User: The target is an adhesin from Bacillota, possibly a single domain of it: MKITNEAKPQIEQVLNDKNAQGLMMEVHESCCGKSPVFALVVFDENDNPELVNGIKVLIPEQYRDLAEKITIDLIDGELFVTGVEEHECCGHHDHDEGHCCHHNE

The starting binder is a nanobody: EVQLVESGGGLVQAGGSLRLSCAASGFTVRYFEMGWYRQAPGKQRVVVASIDINGNIDYSNSVKGRFTISRDNAKNTVYLQMNSLKPEDTAVYYCAKVVFDGDDGRFGPHYYWGQGTQVTVSS

The two are predicted to dock like this:
Amino acid sequence: MKITNEAKPQIEQVLNDKNAQGLMMEVHESCCGKSPVFALVVFDENDNPELVNGIKVLIPEQYRDLAEKITIDLIDGELFVTGVEEHECCGHHDHDEGHCCHHNE
Amino acid sequence: EVQLVESGGGLVQAGGSLRLSCAASGFTVRYFEMGWYRQAPGKQRVVVASIDINGNIDYSNSVKGRFTISRDNAKNTVYLQMNSLKPEDTAVYYCAKVVFDGDDGRFGPHYYWGQGTQVTVSS
């Protein structure tokens, strides 16, 4: 997993605004595949977050393989998770359709 | 799988009390902002009470002093104690997990809802 130098200050700002200590990775499944998301969290003493470009990130072992493929980047002033393989039906990058799947599965 | 299962709703007379429960599975409630929301017929879903990721509690003005949100981390459950109930409290009550994620291209709030539990307060 990577966090770009451009994304780092924005992530630090969001963490500070919410009094959070770091990120925890979750995965949402859809017809377009697995979508990694990151929740703002406060860690307890039993958590073992790792440092990614100076940001504490808790990555559950079941998501380790997906985590190795992804990057958190700053694009046009907004934070994005990139590097995920998606089916072409997911519309985050396709403004002319607006549908996730042809059969809505 | 993230699941939130509300229970404890029902019919109660004005001035009565109910305790709602939200049993969570697929995640640990301790890490997340959790809240109770309600939706009266024909109205928008609105916040009633919340516990943030640091344990700070907030209430809407309409329920402050009557309702109490609490969290039992050992049972992975969030509660809403509702006292001095009024007919205006009649609604479907929803438990919510609130996360900030990048799913829509911005780190912003995203809500995971339970199925809801009906609370009806008769005059």
């Amino acid at each position: 997993m990577k966090i770009t130098n451009e994304a780092k200050p924005q992530i630090e700002q969001v963490l500070n605004d919410k009094n959070a200590q770091g990120l925890m990775m979750e995965v949402h499944e859809s017809c377009c595949g697995k979508s990694p998301v990151f929740a703002l969290v406060v860690f307890d003493e039993n958590d073992n977050p790792e440092l990614v470009n100076g940001i504490k990130v808790l990555i559950p072992e079941q998501y380790r393989d997906l985590a190795e493929k992804i990057t958190i980047d700053l694009i046009d002033g907004e934070l994005f998770v990139t590097g995920v393989e998606e089916h072409e039906c997911c519309g985050h990058h396709d403004h002319d359709e607006g549908h996730c799947c042809h059969h809505n599965e | 799988e993230v699941q939130l299962v509300e229970s404890g709703g029902g019919l109660v007379q004005a001035g009565g009390s109910l305790r709602l429960s939200c049993a969570a599975s697929g995640f640990t409630v301790r890490y997340f902002e959790m809240g109770w929301y309600r939706q009266a017929p024909g109205k928008q879903r609105v916040v009633v009470a919340s516990i943030d990721i640091n344990g700070n509690i907030d209430y809407s003005n309409s329920v402050k002093g009557r309702f109490t949100i609490s969290r039992d981390n050992a049972k992975n459950t969030v509660y809403l104690q509702m006292n001095s109930l009024k007919p205006e409290d009649t609604a479907v009550y929803y438990c919510a997990k609130v996360v900030f994620d990048g799913d829509d291209g911005r780190f912003g709030p995203h809500y995971y809802w339970g199925q809801g539990t009906q609370v009806t307060v008769s005059s």

Where does it sit?

Model: The modelled site lies mainly on the target's strands, around M24 to E29, S35 to V41, I72 and L79 to V81. It also takes in helix residues V14 and K18 and loop residues such as D44 and D47. Numbering is sequential along each chain, with no antibody scheme. All structures and binding effects here come from computation rather than experiment.

User: What does R30L do?

Model: The binder's R30, in CDR1, forms a salt bridge with target D44 and hydrogen-bonds to the backbone of V42 and F43. The mutant comes out far behind the start, our first reference, in the prediction. It cannot be placed reliably, but leucine's inability to make those polar contacts is a likely cause.

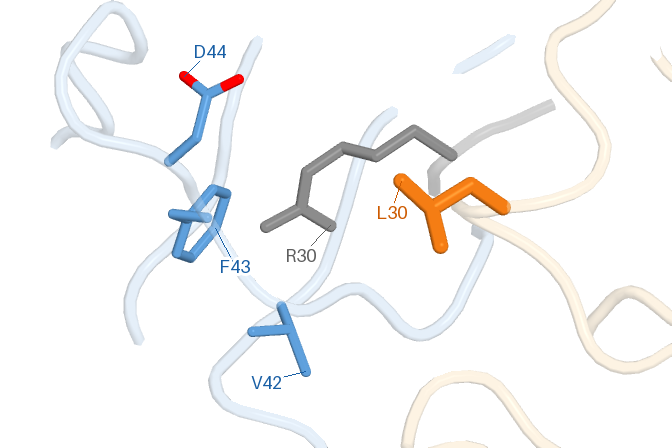
R30L near target V42, F43 and D44, with the old side chain gray, the new one orange and target residues blue. These views use one predicted model apiece and draw its polar contacts as dashes; the text counts only contacts that most of the models share.

User: And R30N?

Model: This replaces the same arginine beside target D44, and the mutant underperforms in silico. Its pose is also uncertain. Asparagine can hydrogen-bond, but probably lacks the reach and charge that suit this acidic loop.

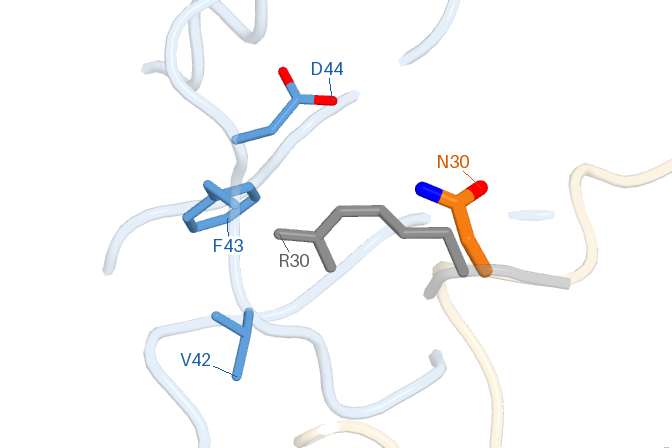
R30N with target V42, F43 and D44.

User: What about K97H?

Model: K97, in the binder's CDR3, makes a salt bridge with target E26. With histidine the modelled interaction gets weaker, so the start remains the reference. No dependable pose emerges, though a shorter, mostly neutral side chain would plausibly pair less well with glutamate.

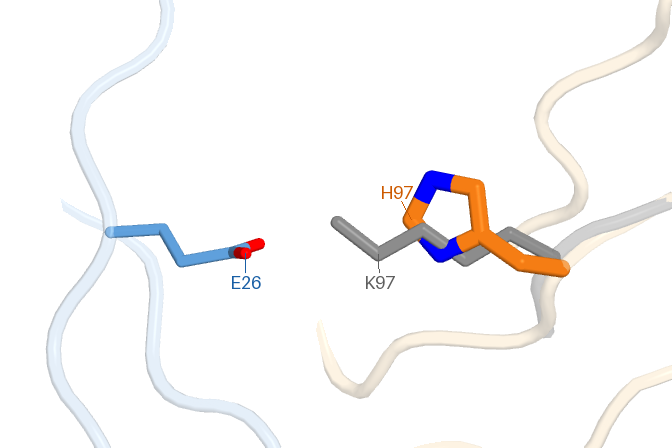
K97H laid onto the reference pose, beside target E26.

User: How does D101F fare?

Model: The binder's D101, also in CDR3, rests against target V37. The mutant outperforms in silico and becomes the reference. F101 nestles among target F38, I72, L79, F80 and V81, with a backbone hydrogen bond to F38. Binder G105 gains a backbone bond to target V81 and binder R106 meets F80, while R30 loses its bond to V42. The ring probably fills a hydrophobic pocket where a charged aspartate would be costly to bury.

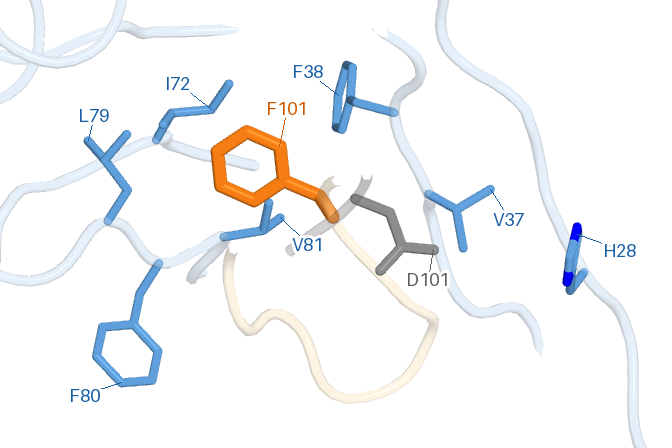
D101F among target H28, V37, F38, I72, L79, F80 and V81.

User: What happens with F100V?

Model: Binder F100 lies against target K18 and L40, and its backbone hydrogen-bonds to that of F38. The modelled interaction gets much stronger, making D101F+F100V the reference. V100 keeps the backbone bond and contacts target A39 and L40. A compact, beta-branched residue favors an extended backbone and may let CDR3 lie more neatly along the target strand.

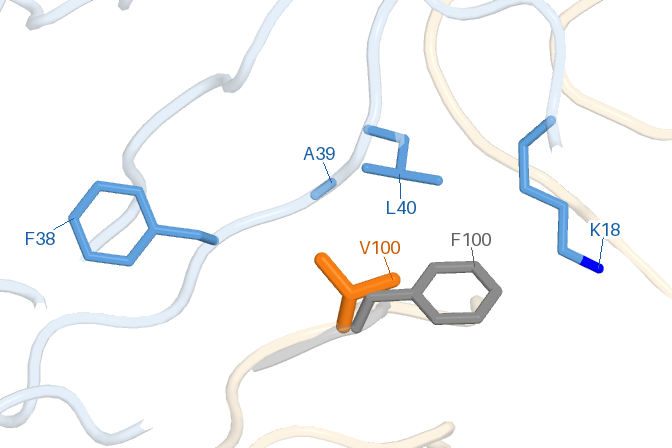
F100V with target K18, F38, A39 and L40.

User: And F101K?

Model: Binder F101 occupies the pocket formed by target F38, I72 and L79 to V81. Lysine comes out far behind in the prediction. It only grazes target V37 and F38, and binder V100 loses its bond to F38 and its contact with A39. A charged side chain seems to leave the pocket empty and loosen the neighboring backbone.

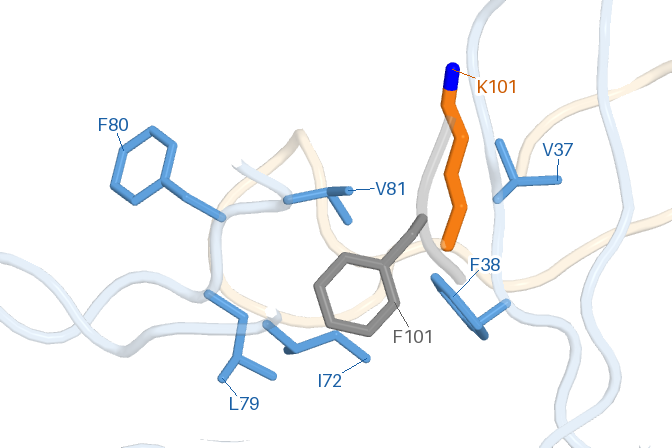
F101K with target V37, F38, I72, L79, F80 and V81.

User: What does F107W change?

Model: F107, in the binder's CDR3, touches target V14 and L79 and shares a backbone hydrogen bond with L79. This mutant underperforms in silico. Tryptophan touches both residues but lacks the bond, perhaps because its larger ring displaces the backbone.

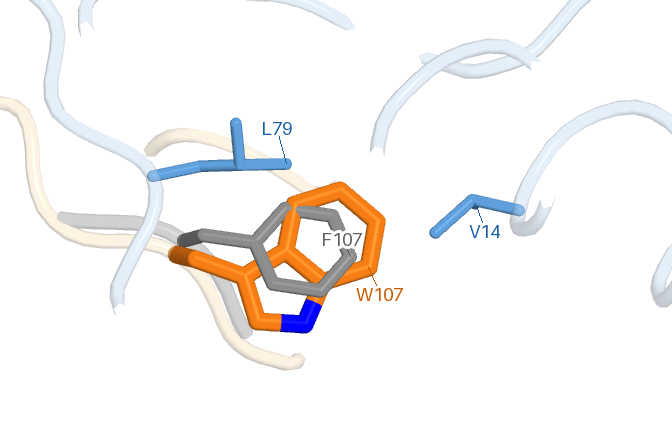
F107W beside target V14 and L79.

User: How about D103I?

Model: In the reference, binder D103 in CDR3 hydrogen-bonds to target H28. The modelled interaction gets much weaker. I103 contacts target S35 and V81 instead. CDR1 gains contacts with target D47 and L58, but binder N54 and V100 lose their bonds to the backbone of K18 and F38, respectively. The new hydrophobic contact may pull the binder out of alignment.

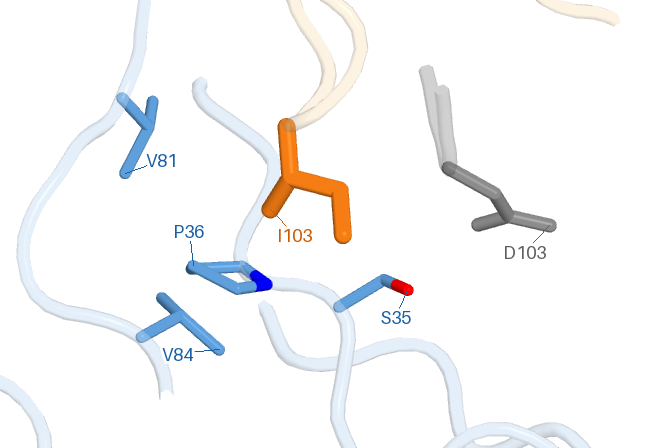
D103I, with the old binder laid onto the new pose, near target S35, P36, V81 and V84.

User: And Y112R?

Model: Y112, late in the binder's CDR3, leans on target H28. Arginine comes out behind in the prediction, although it keeps that contact and adds a hydrogen bond to H28. The contacts do not explain this result.

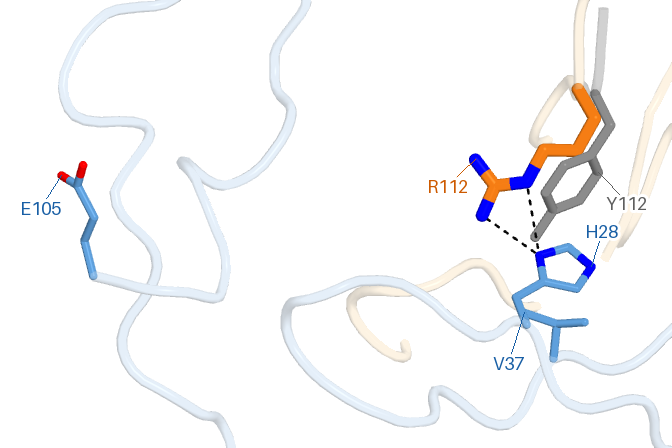
Y112R with target H28, V37 and E105.

User: What does G26R do?

Model: The binder's G26, in CDR1, only brushes the target's E26. The mutant comes out ahead in the prediction, so the reference is now D101F+F100V+G26R. Arginine likewise makes only marginal contact with E26. Longer-range attraction to the acidic target is possible, but no direct contact accounts for the gain.

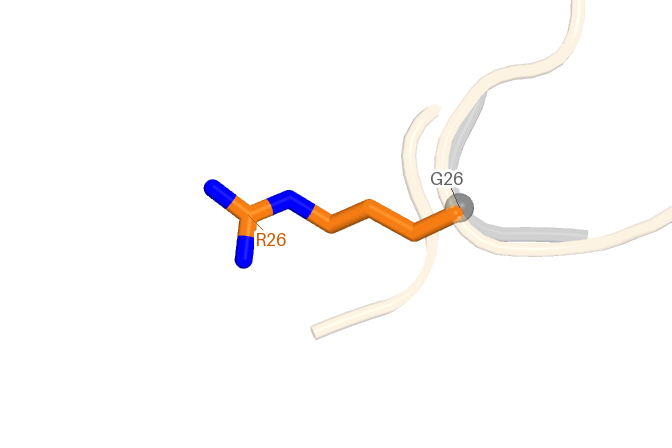
G26R, with no target residue near enough to draw.

User: What about F101W?

Model: Binder F101 sits among target F38, I72, L79, F80 and V81. Tryptophan underperforms by a wide margin in silico. It keeps the backbone bond to F38 and reaches target L23, but leaves F80. Binder R30, F32 and D103 also lose their packing against target D44, M24 and S35, respectively. The pocket may accept the larger ring only by shifting the rest of the binder.

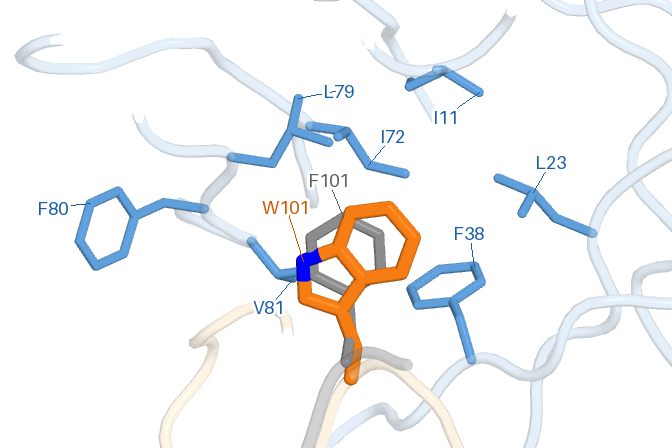
F101W among target I11, L23, F38, I72, L79, F80 and V81.

User: How does Y31Q compare?

Model: Y31, in the binder's CDR1, lies against target M24, V41 and D47 and hydrogen-bonds to D44 and D47. With glutamine the modelled interaction gets weaker. Only the M24 contact remains, suggesting that this spot suits tyrosine's combination of a broad ring and a polar tip.

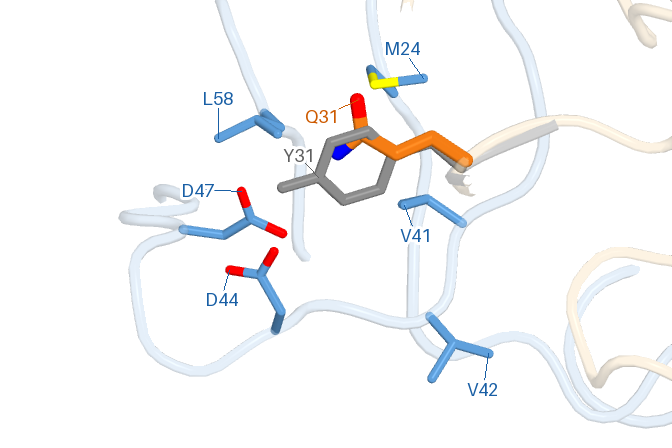
Y31Q with target M24, V41, V42, D44, D47 and L58.

User: And V100L?

Model: Binder V100 touches target A39 and L40 and pairs with the backbone of F38. The mutant comes out far behind in the prediction. Leucine retains the backbone bond and L40 but loses A39, and binder D103 leaves target S35. Like phenylalanine, it is larger than valine and lacks beta branching, so it probably fits this strand less closely.

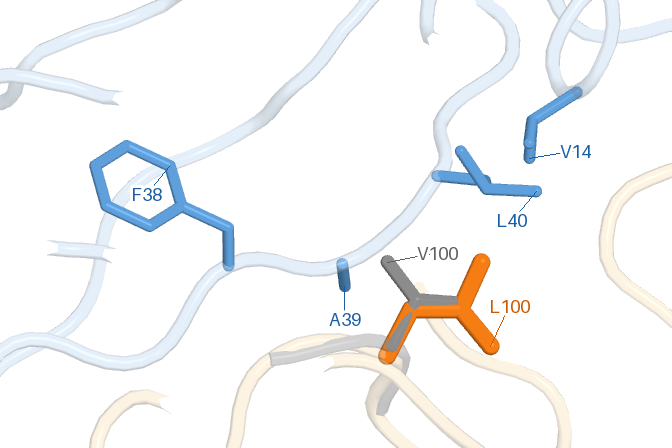
V100L beside target V14, F38, A39 and L40.

User: What happens with V98M?

Model: V98, in the binder's CDR3, has no consistent contact with the target. The prediction is essentially unchanged, and the reference keeps valine. Methionine makes no lasting contact either, which probably explains the indifference.

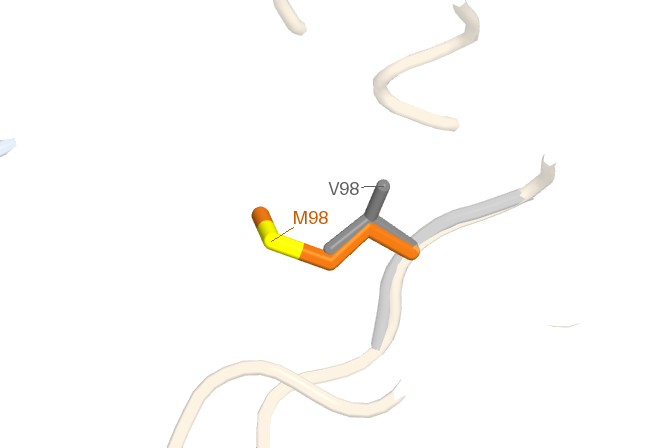
V98M, with no target residue within drawing distance.

User: What about V100P?

Model: This again replaces the binder valine that contacts target A39 and L40 and bonds to F38. The modelled interaction gets far weaker. Proline touches all three, but the backbone hydrogen bond disappears. Binder I53, V99 and F101 also lose contact with target V42, A39 and I72, respectively. Proline has no amide hydrogen and restricts the backbone, which likely disrupts the strand pairing.

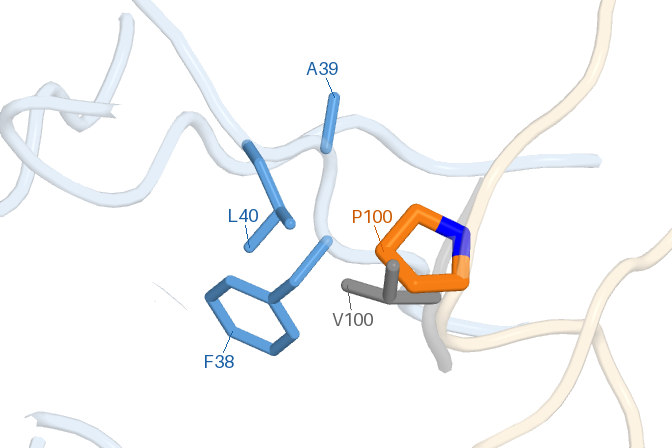
V100P with target F38, A39 and L40.

User: How does G105M fare?

Model: G105, in the binder's CDR3, makes a backbone hydrogen bond with target V81. Methionine underperforms in silico. It keeps the bond and adds contacts with target S35, P36, V81 and V84, while binder Y112 gains V37 and D103 loses S35. The added packing may not repay the loss of glycine's flexibility.

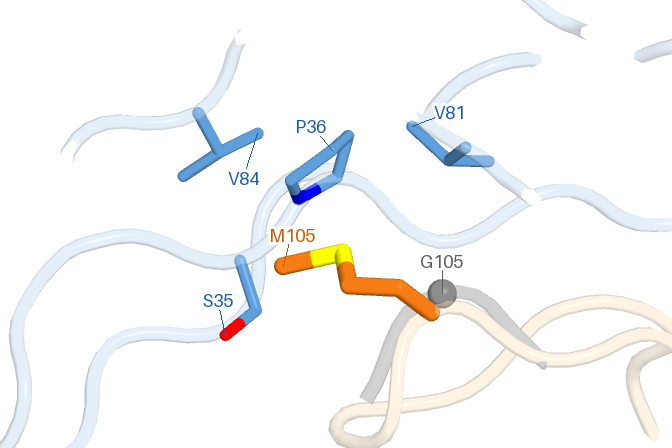
G105M near target S35, P36, V81 and V84.

User: And G102A?

Model: Binder G102, in the same loop, just skims target P36 and V37. Alanine comes out far behind in the prediction. Its own contacts stay equally faint, and binder V99 loses target A39. That hardly explains so large an effect, though the loop may need backbone angles that glycine adopts most easily.

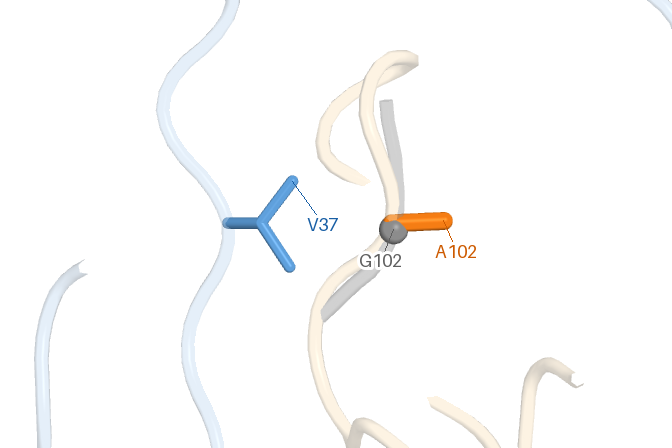
G102A beside target V37.

User: Which design is best overall?

Model: D101F+F100V+G26R, which far outperforms the start in silico and has a confidently predicted interface. Its sequence is: EVQLVESGGGLVQAGGSLRLSCAASRFTVRYFEMGWYRQAPGKQRVVVASIDINGNIDYSNSVKGRFTISRDNAKNTVYLQMNSLKPEDTAVYYCAKVVVFGDDGRFGPHYYWGQGTQVTVSS

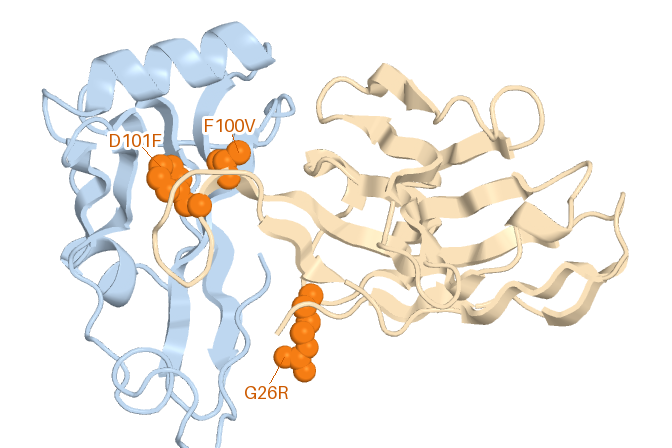
The whole final complex, with the target pale blue, the binder pale orange and the side chains that differ from the start as orange spheres.

User: What does this target want from a binder?

Model: The predictions favor a CDR3 that pairs its backbone with target F38, L79 and V81 and fills the nearby hydrophobic pocket. On the binder, that means a compact valine at 100, phenylalanines at 101 and 107, and glycines at 102 and 105. Around this core they favor R30 and K97 opposite target D44 and E26, Y31 spanning hydrophobic and acidic residues, and keeping D103 and Y112. Arginine at binder position 26 also helps in the model, for unclear reasons.

They disfavor charge at binder position 101, tryptophan at 101 or 107, larger residues or proline at 100, and giving up the salt bridges. Extra contacts alone do not ensure stronger predicted binding, especially when the backbone pairing suffers.